Scientist: This site combines an exposed strand edge with oily side chains set among charged ones. How can a binder pair with that backbone and cover the oily surface without stranding a charge? The target is an archaeal PemK/MazF family toxin from a type II toxin-antitoxin system.

Target sequence: MERSIDYEKGDVVIFQFPFSEGEKSKKRPSLVVAKLKGNSVILCQITGQPRPDLNILELKRKEFQSGGISRDSYIRPSVLFTINKSRINYKAGKLKQEKIKEVEKELVKIFTK

Starting minibinder, 78 residues: NEEELAKALANSIVWLDVNGDEAEEEAKGNGILTPEQQDEIADAMKKLALELGESEARAERMKRRARRLIDKALAKMQ

Computed backbone of the complex, before any changes:
Amino acid sequence: MERSIDYEKGDVVIFQFPFSEGEKSKKRPSLVVAKLKGNSVILCQITGQPRPDLNILELKRKEFQSGGISRDSYIRPSVLFTINKSRINYKAGKLKQEKIKEVEKELVKIFTK
Amino acid sequence: NEEELAKALANSIVWLDVNGDEAEEEAKGNGILTPEQQDEIADAMKKLALELGESEARAERMKRRARRLIDKALAKMQ
């Protein structure tokens, strides 16, 4: 029996999209917050820039259980999107459980207020 | 070019942006959520609330609100 390679809640994944002609694609980190049926996942945006979100959270490198990102960043629980898993280039890491719960609590606030 | 950027963003749909115009920066296109995917997202949010210890009633409210927010976000992408 083998585990299938899949993405789980708490994984930080990297995906790319093309820029204008003659330019390299830009990698985008995002946090997996849920899996959907089929081949899609719900992602929460991670950005290197602080933003005026009411629910923005700091993401420090020490908050990874495994792997990581190149610099401290921000998680934006108010910015969610769905992509097909085929668009994900690789898993950069997984957050510690306590950080995952912190993000989930912010999501509950957004969706219950 | 601009069209290729739009296509790349179209496979990533920002369906919730509580703070304003972020949806216009990130998403358009063939990543459009089907009604089934919208239900799945709403169910995923309910499940998340239950896992955090919320009551069934509050988790159901979270599911309904998620569905309304998805609808609102998709309407703004027109």

Colleague: Every structure and binding outcome we discuss comes from computation, not measurement. Each candidate carries swaps in the binder and is compared with the parent sequence, the best design so far.

Scientist: What does M45V+E51Q+A66S do? Helical M45 and A66 touch target F111, while E51, in helix 2, forms a salt bridge with target K9.

Colleague: The predicted effect is strongly negative, and no reliable pose emerges. Poorer coverage of F111 and loss of the charge pair could both contribute.

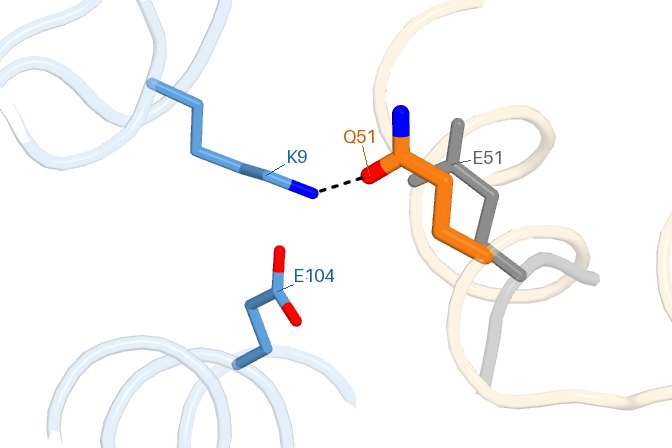
E51Q is shown near target K9 and E104, with the old side chain gray, the new one orange and target residues blue. The close-ups each come from a single predicted structure, whose polar contacts are dashed; the text goes by what most predictions agree on, which may be fewer bonds.

Scientist: And E26N+R61P+R65P? E26, on strand 2, hydrogen-bonds to target Q45. In helix 3, R61 grazes target F111, and R65 touches it and bonds to target I110's backbone.

Colleague: The modelled interaction gets much weaker, with no dependable placement. Proline lacks a backbone hydrogen-bond donor, so two probably disrupt that helix.

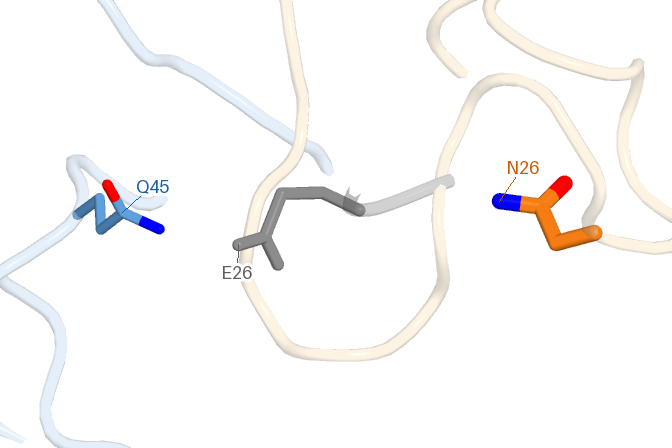
E26N is overlaid on the parent pose near target Q45.

Scientist: What about S12I+N19T+E51W? Loop residue S12 brushes target T82, I83 and R87; N19, on strand 1, hydrogen-bonds to target D53 and S78; E51 pairs with target K9.

Colleague: The predicted effect is very negative, leaving the pose uncertain. Lost polar contacts may be responsible.

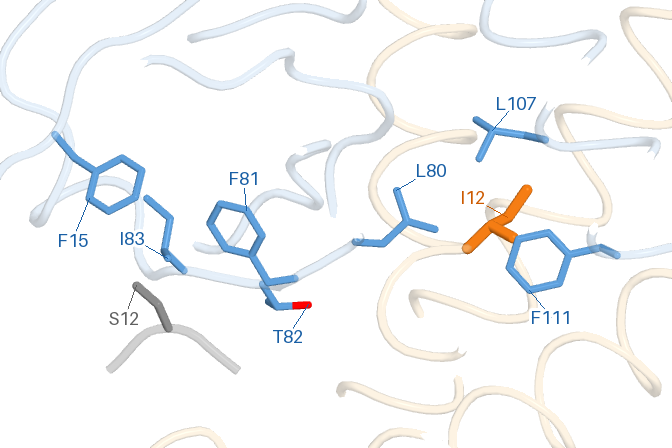
S12I is overlaid on the parent pose near target F81, T82 and I83.

Scientist: Consider N1V+S12F+R65D. Terminal N1 has no steady partner, S12 lies lightly against the target, and R65 meets target I110 and F111.

Colleague: The modelled interaction is far weaker, without a trustworthy pose. Short, acidic aspartate probably cannot replace arginine's reach, though its effect isn't isolated.

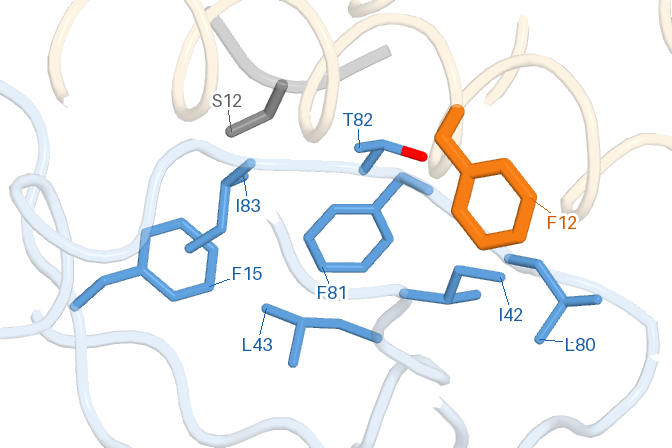
S12F is overlaid on the parent pose near target F15, T82 and I83.

Scientist: How does L5M+N19Y+L48V fare? L5, in helix 1, has no regular contact; N19 bonds to target D53 and S78; L48, in helix 2, rests against target E104.

Colleague: The predicted effect is negative. The binder shifts, M5 and Y19 lack steady partners, and V48 still touches target E104. Losing N19's hydrogen bonds is a plausible cost.

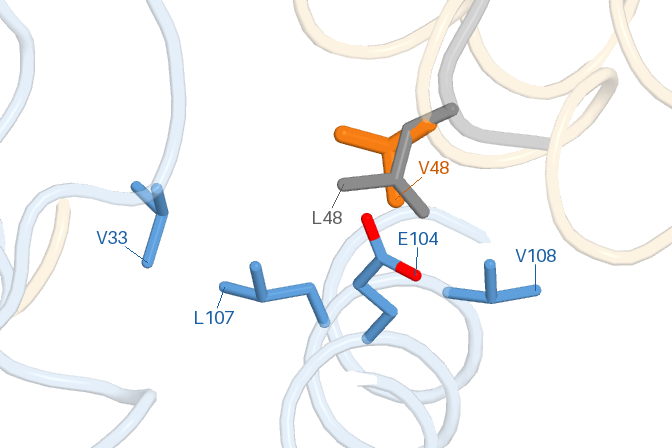
L48V appears with target V33, E104, L107 and V108.

Scientist: And E22A+L48R+M62I? E22, on strand 2, pairs with target R51; L48 touches target E104; M62, in helix 3, covers target L107, V108 and F111.

Colleague: The modelled interaction weakens sharply, and no pose is convincing. Removing a salt bridge while putting charge and branching near an oily patch may explain it.

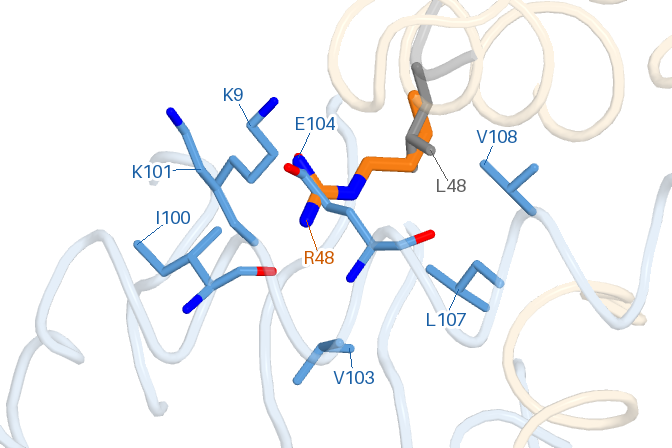
L48R is overlaid on the parent pose near target K9, E104 and L107.

Scientist: What happens with E22G+E40Q+L52I? E22 has that salt bridge. In helix 2, E40 bonds to target K37's backbone, and L52 touches target E104 and V108.

Colleague: The predicted effect is about neutral, so the parent sequence stays. In a shifted pose, G22 loses the bridge, Q40 touches K37 without the bond, and I52 adds target K105. Those two polar links seem dispensable here.

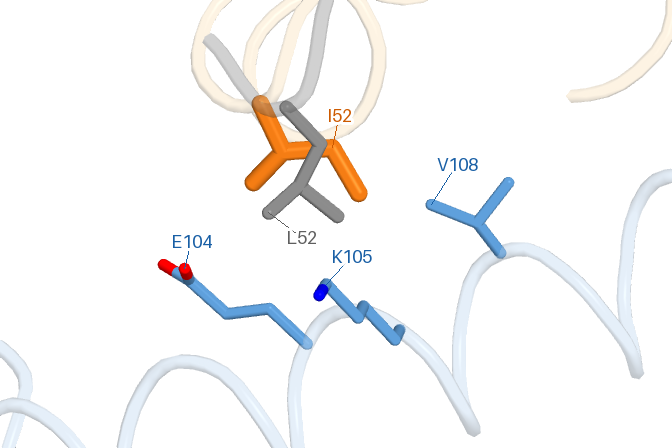
L52I appears with target E104, K105 and V108.

Scientist: Take N19H+M62W+A66M. N19 bonds to target D53 and S78, while M62 and A66 share target F111.

Colleague: The modelled interaction gets weaker, with the placement unresolved. Two larger side chains might crowd that ring.

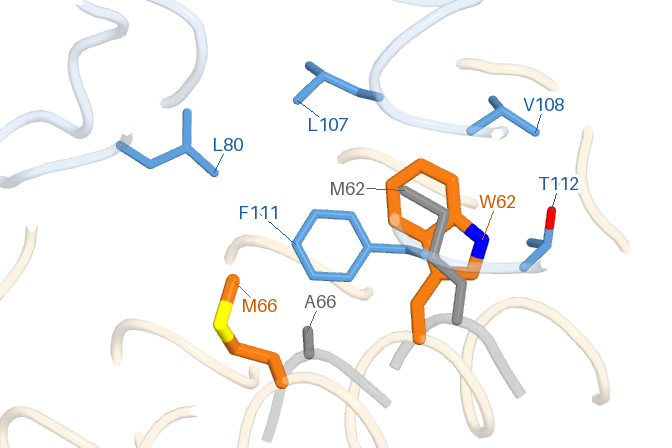
M62W+A66M appears with target L107, V108 and F111.

Scientist: What about W15R+E25I+L52A? W15, on strand 1, touches target I42, L80, F81 and F111 and hydrogen-bonds to L80 and T82. E25, on strand 2, has no steady partner; L52 touches target E104 and V108.

Colleague: The predicted effect is strongly positive, and this becomes the parent sequence. The binder shifts: R15 lies against target V79 and F81, despite nearby target R76's like charge. A52 keeps only E104, and I25 remains unengaged. Binder I13 gains target P18 and R87, and binder L48 gains target V33. Shedding bulk may let the binder settle differently, but no single swap can be credited.

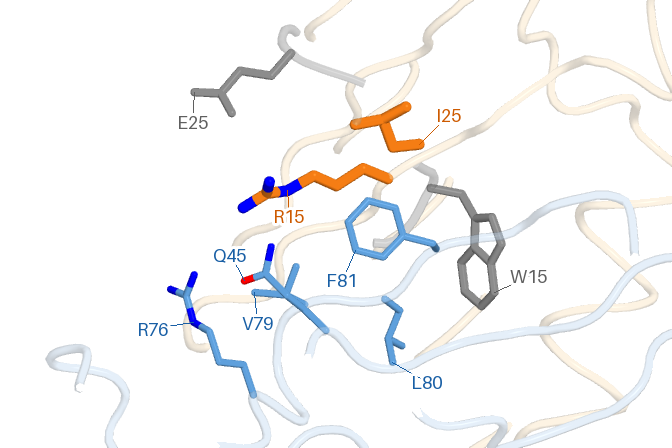
W15R+E25I appears near target R76, V79 and F81, with the old binder overlaid on the new pose.

Scientist: And S12N+V18H+L69W? S12 skims target T82, I83, N84 and R87. V18, on strand 1, pairs backbones with target S78 and touches target I110 and F111; L69, in helix 3, also meets F111.

Colleague: The modelled interaction weakens. W69 keeps F111 and N12 grazes T82, but H18 trades its contacts for target L54. Polar histidine probably suits valine's oily niche poorly.

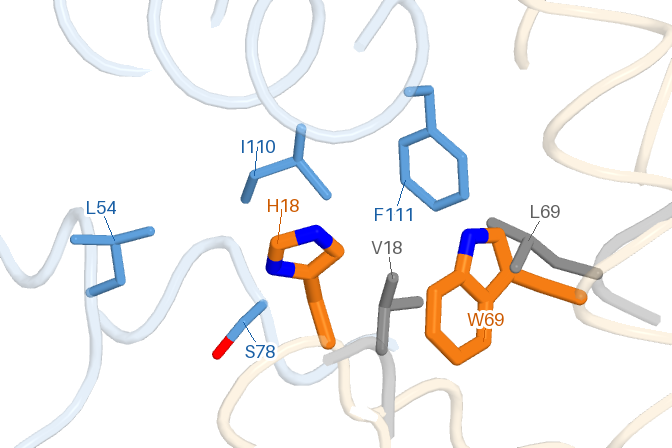
V18H+L69W appears with target L54, S78, I110 and F111.

Scientist: How about R15I+L48H+A52L? R15 touches target V79 and F81; L48 touches target V33, E104 and L107; A52 also meets E104.

Colleague: Here the predicted effect is negative. I15 touches target F17 and F81, H48 hydrogen-bonds to V33 and E104, and L52 adds target K105 and V108. Binder E54, R58 and M62 lose contacts, however, so the additions may come at the expense of the helices' fit.

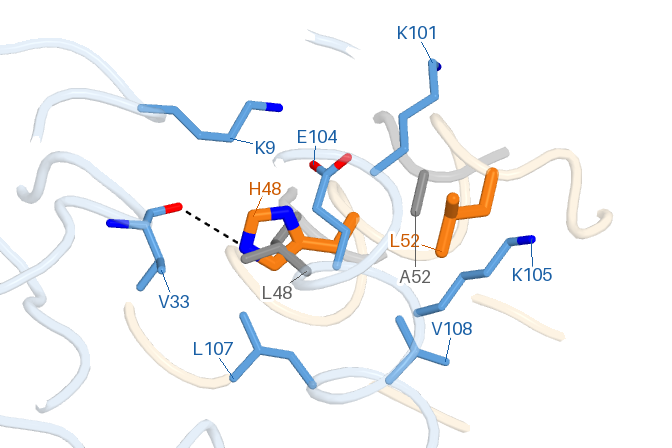
L48H+A52L appears with target V33, E104, K105 and V108.

Scientist: Consider E40Y+E51Q+R61E. E40 touches target K37, E51 pairs with target K9, and R61 now bonds to the backbone of target T112 and K113.

Colleague: The modelled interaction gets much weaker. Y40 keeps K37, Q51 hydrogen-bonds to K9 and target K101, and E61 merely rests against T112. Losing the salt bridge and arginine's hydrogen-bond donors likely matters.

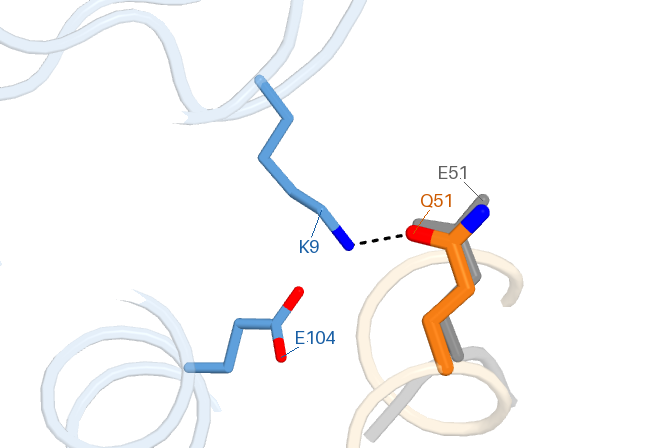
E51Q appears with target K9 and E104.

Scientist: What does D17E+K28D+D71E do? D17, on strand 1, brushes target S78 and V79; loop residue K28 touches target P18; D71, in helix 3, has no steady partner.

Colleague: The modelled interaction gets stronger, making this the parent sequence. E17 forms a salt bridge with target R76 and leans on V79, D28 touches P18 and target F19, and E71 stays free. Glutamate's extra carbon plausibly brings its charge within reach of R76, perhaps offsetting repulsion from binder R15, though the swaps come together.

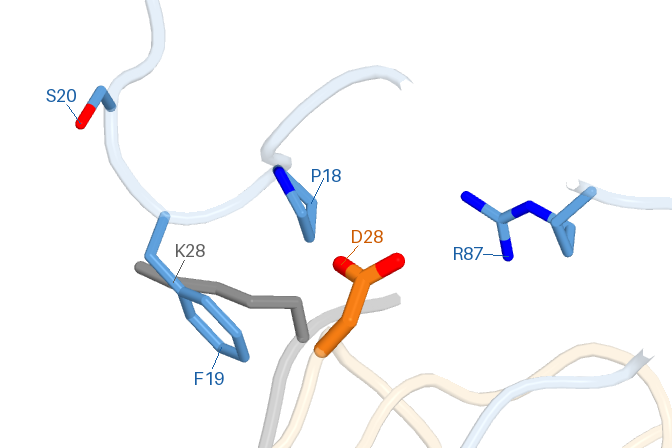
K28D appears with target P18, F19, S20 and R87.

Scientist: And I13K+V18I+L48R? Loop residue I13 nestles among target F15, P18, F19, I83 and R87. V18 meets target S78, I110 and F111; L48 meets target V33, E104 and L107.

Colleague: The predicted effect is strongly negative. I18 preserves its contacts, but K13 touches only target F17 and I83. R48 gains a salt bridge with E104 while approaching target K9's positive charge. Both newly charged positions probably prefer hydrophobic side chains.

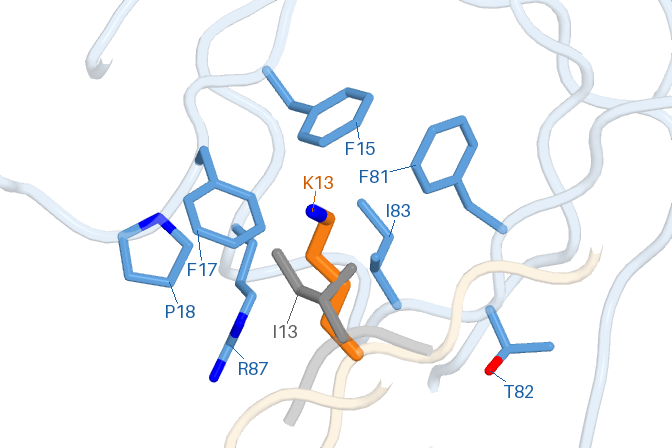
I13K appears with target F15, F17, P18 and I83.

Scientist: Take R15F+I25E+A27G. R15 touches target F19, V79 and F81. On strand 2, I25 has no regular partner and A27 grazes F19.

Colleague: A much weaker modelled interaction results. The pose moves, binder F15 meets target L80, and E25 and G27 lack steady contacts. Binder I13 loses target F15, P18 and F19. Since tryptophan also touches L80, an aromatic at position 15 may encourage a less favorable seating.

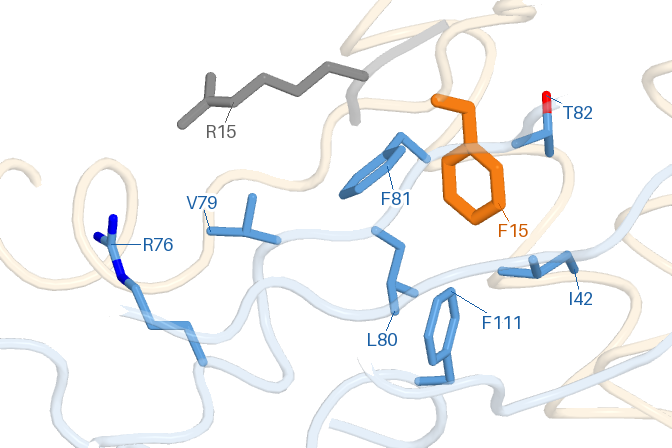
R15F appears with target R76, V79, L80 and F81.

Scientist: How does I41L+A52I+R58L fare? I41, in helix 2, touches target L36 and T82; A52 touches target E104; R58, in helix 3, hydrogen-bonds to target T112.

Colleague: Its predicted effect is negative. L41 switches to target I42, I52 keeps E104, and L58 touches T112 without bonding. Binder I13 and R15 both lose target F19, suggesting that helical repacking disturbs the neighboring loop and strand.

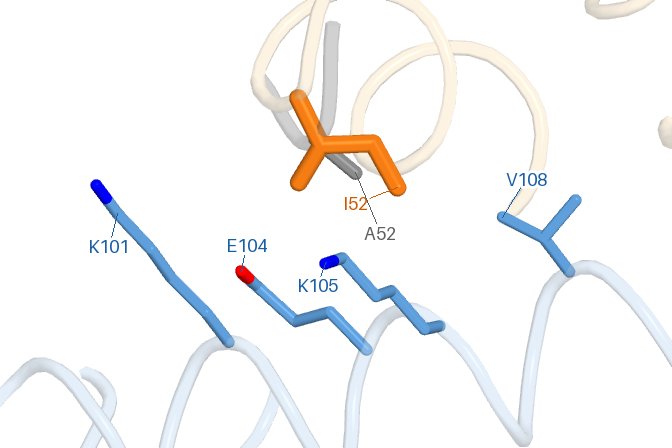
A52I appears with target K101, E104, K105 and V108.

Scientist: What about M45I+E54Q+M62F? M45 touches target F111, loop residue E54 touches target V108, and M62 spans target L107, V108, F111 and T112.

Colleague: The modelled interaction weakens greatly. I45 and Q54 keep their partners, F62 loses L107, and binder R58 loses its bond to T112. Methionine's flexibility may matter, but the contact changes hardly explain so large a drop.

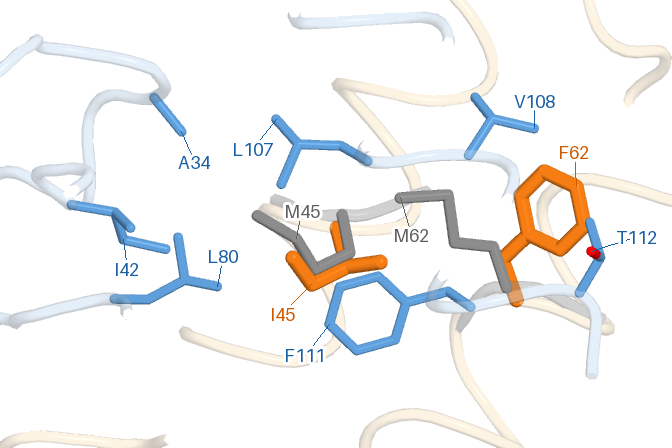
M45I+M62F appears with target L107, V108, F111 and T112.

Scientist: Which design comes out best overall?

Colleague: The one carrying W15R+E25I+L52A and D17E+K28D+D71E. Its modelled interaction is far stronger than the starting design's, and its interface is confidently predicted.

Final sequence: NEEELAKALANSIVRLEVNGDEAEIEADGNGILTPEQQDEIADAMKKLALEAGESEARAERMKRRARRLIEKALAKMQ

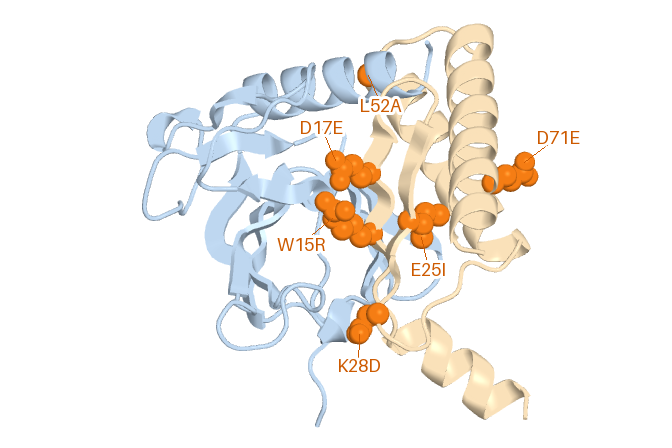
The final complex shows the target in pale blue and the binder in pale orange, with side chains changed from the start as orange spheres.

Scientist: So what does this target want from a binder?

Colleague: The predictions favor a strand that pairs binder V14, L16 and V18 with the backbone of target T82, L80 and S78. Beside it, they favor hydrophobic I13 against target F15, P18 and F19, a long, flexible R15 across target V79 and F81, and acidic E17 reaching target R76.

On the binder's helices, they favor M45, M62, A66 and L69 around target F111, leucine at 48 against target V33 and L107, and a small residue at 52. At the rim, binder E51 pairs with target K9, while binder R58 and R61 hydrogen-bond to the target's tail.

Because the swaps come in groups, rules for single positions remain inferences. Still, the predictions discourage positive charge at 13 or 48, aromatics at 15, branched or bulkier replacements for those methionines, loss of the acid at 51, and prolines in helix 3.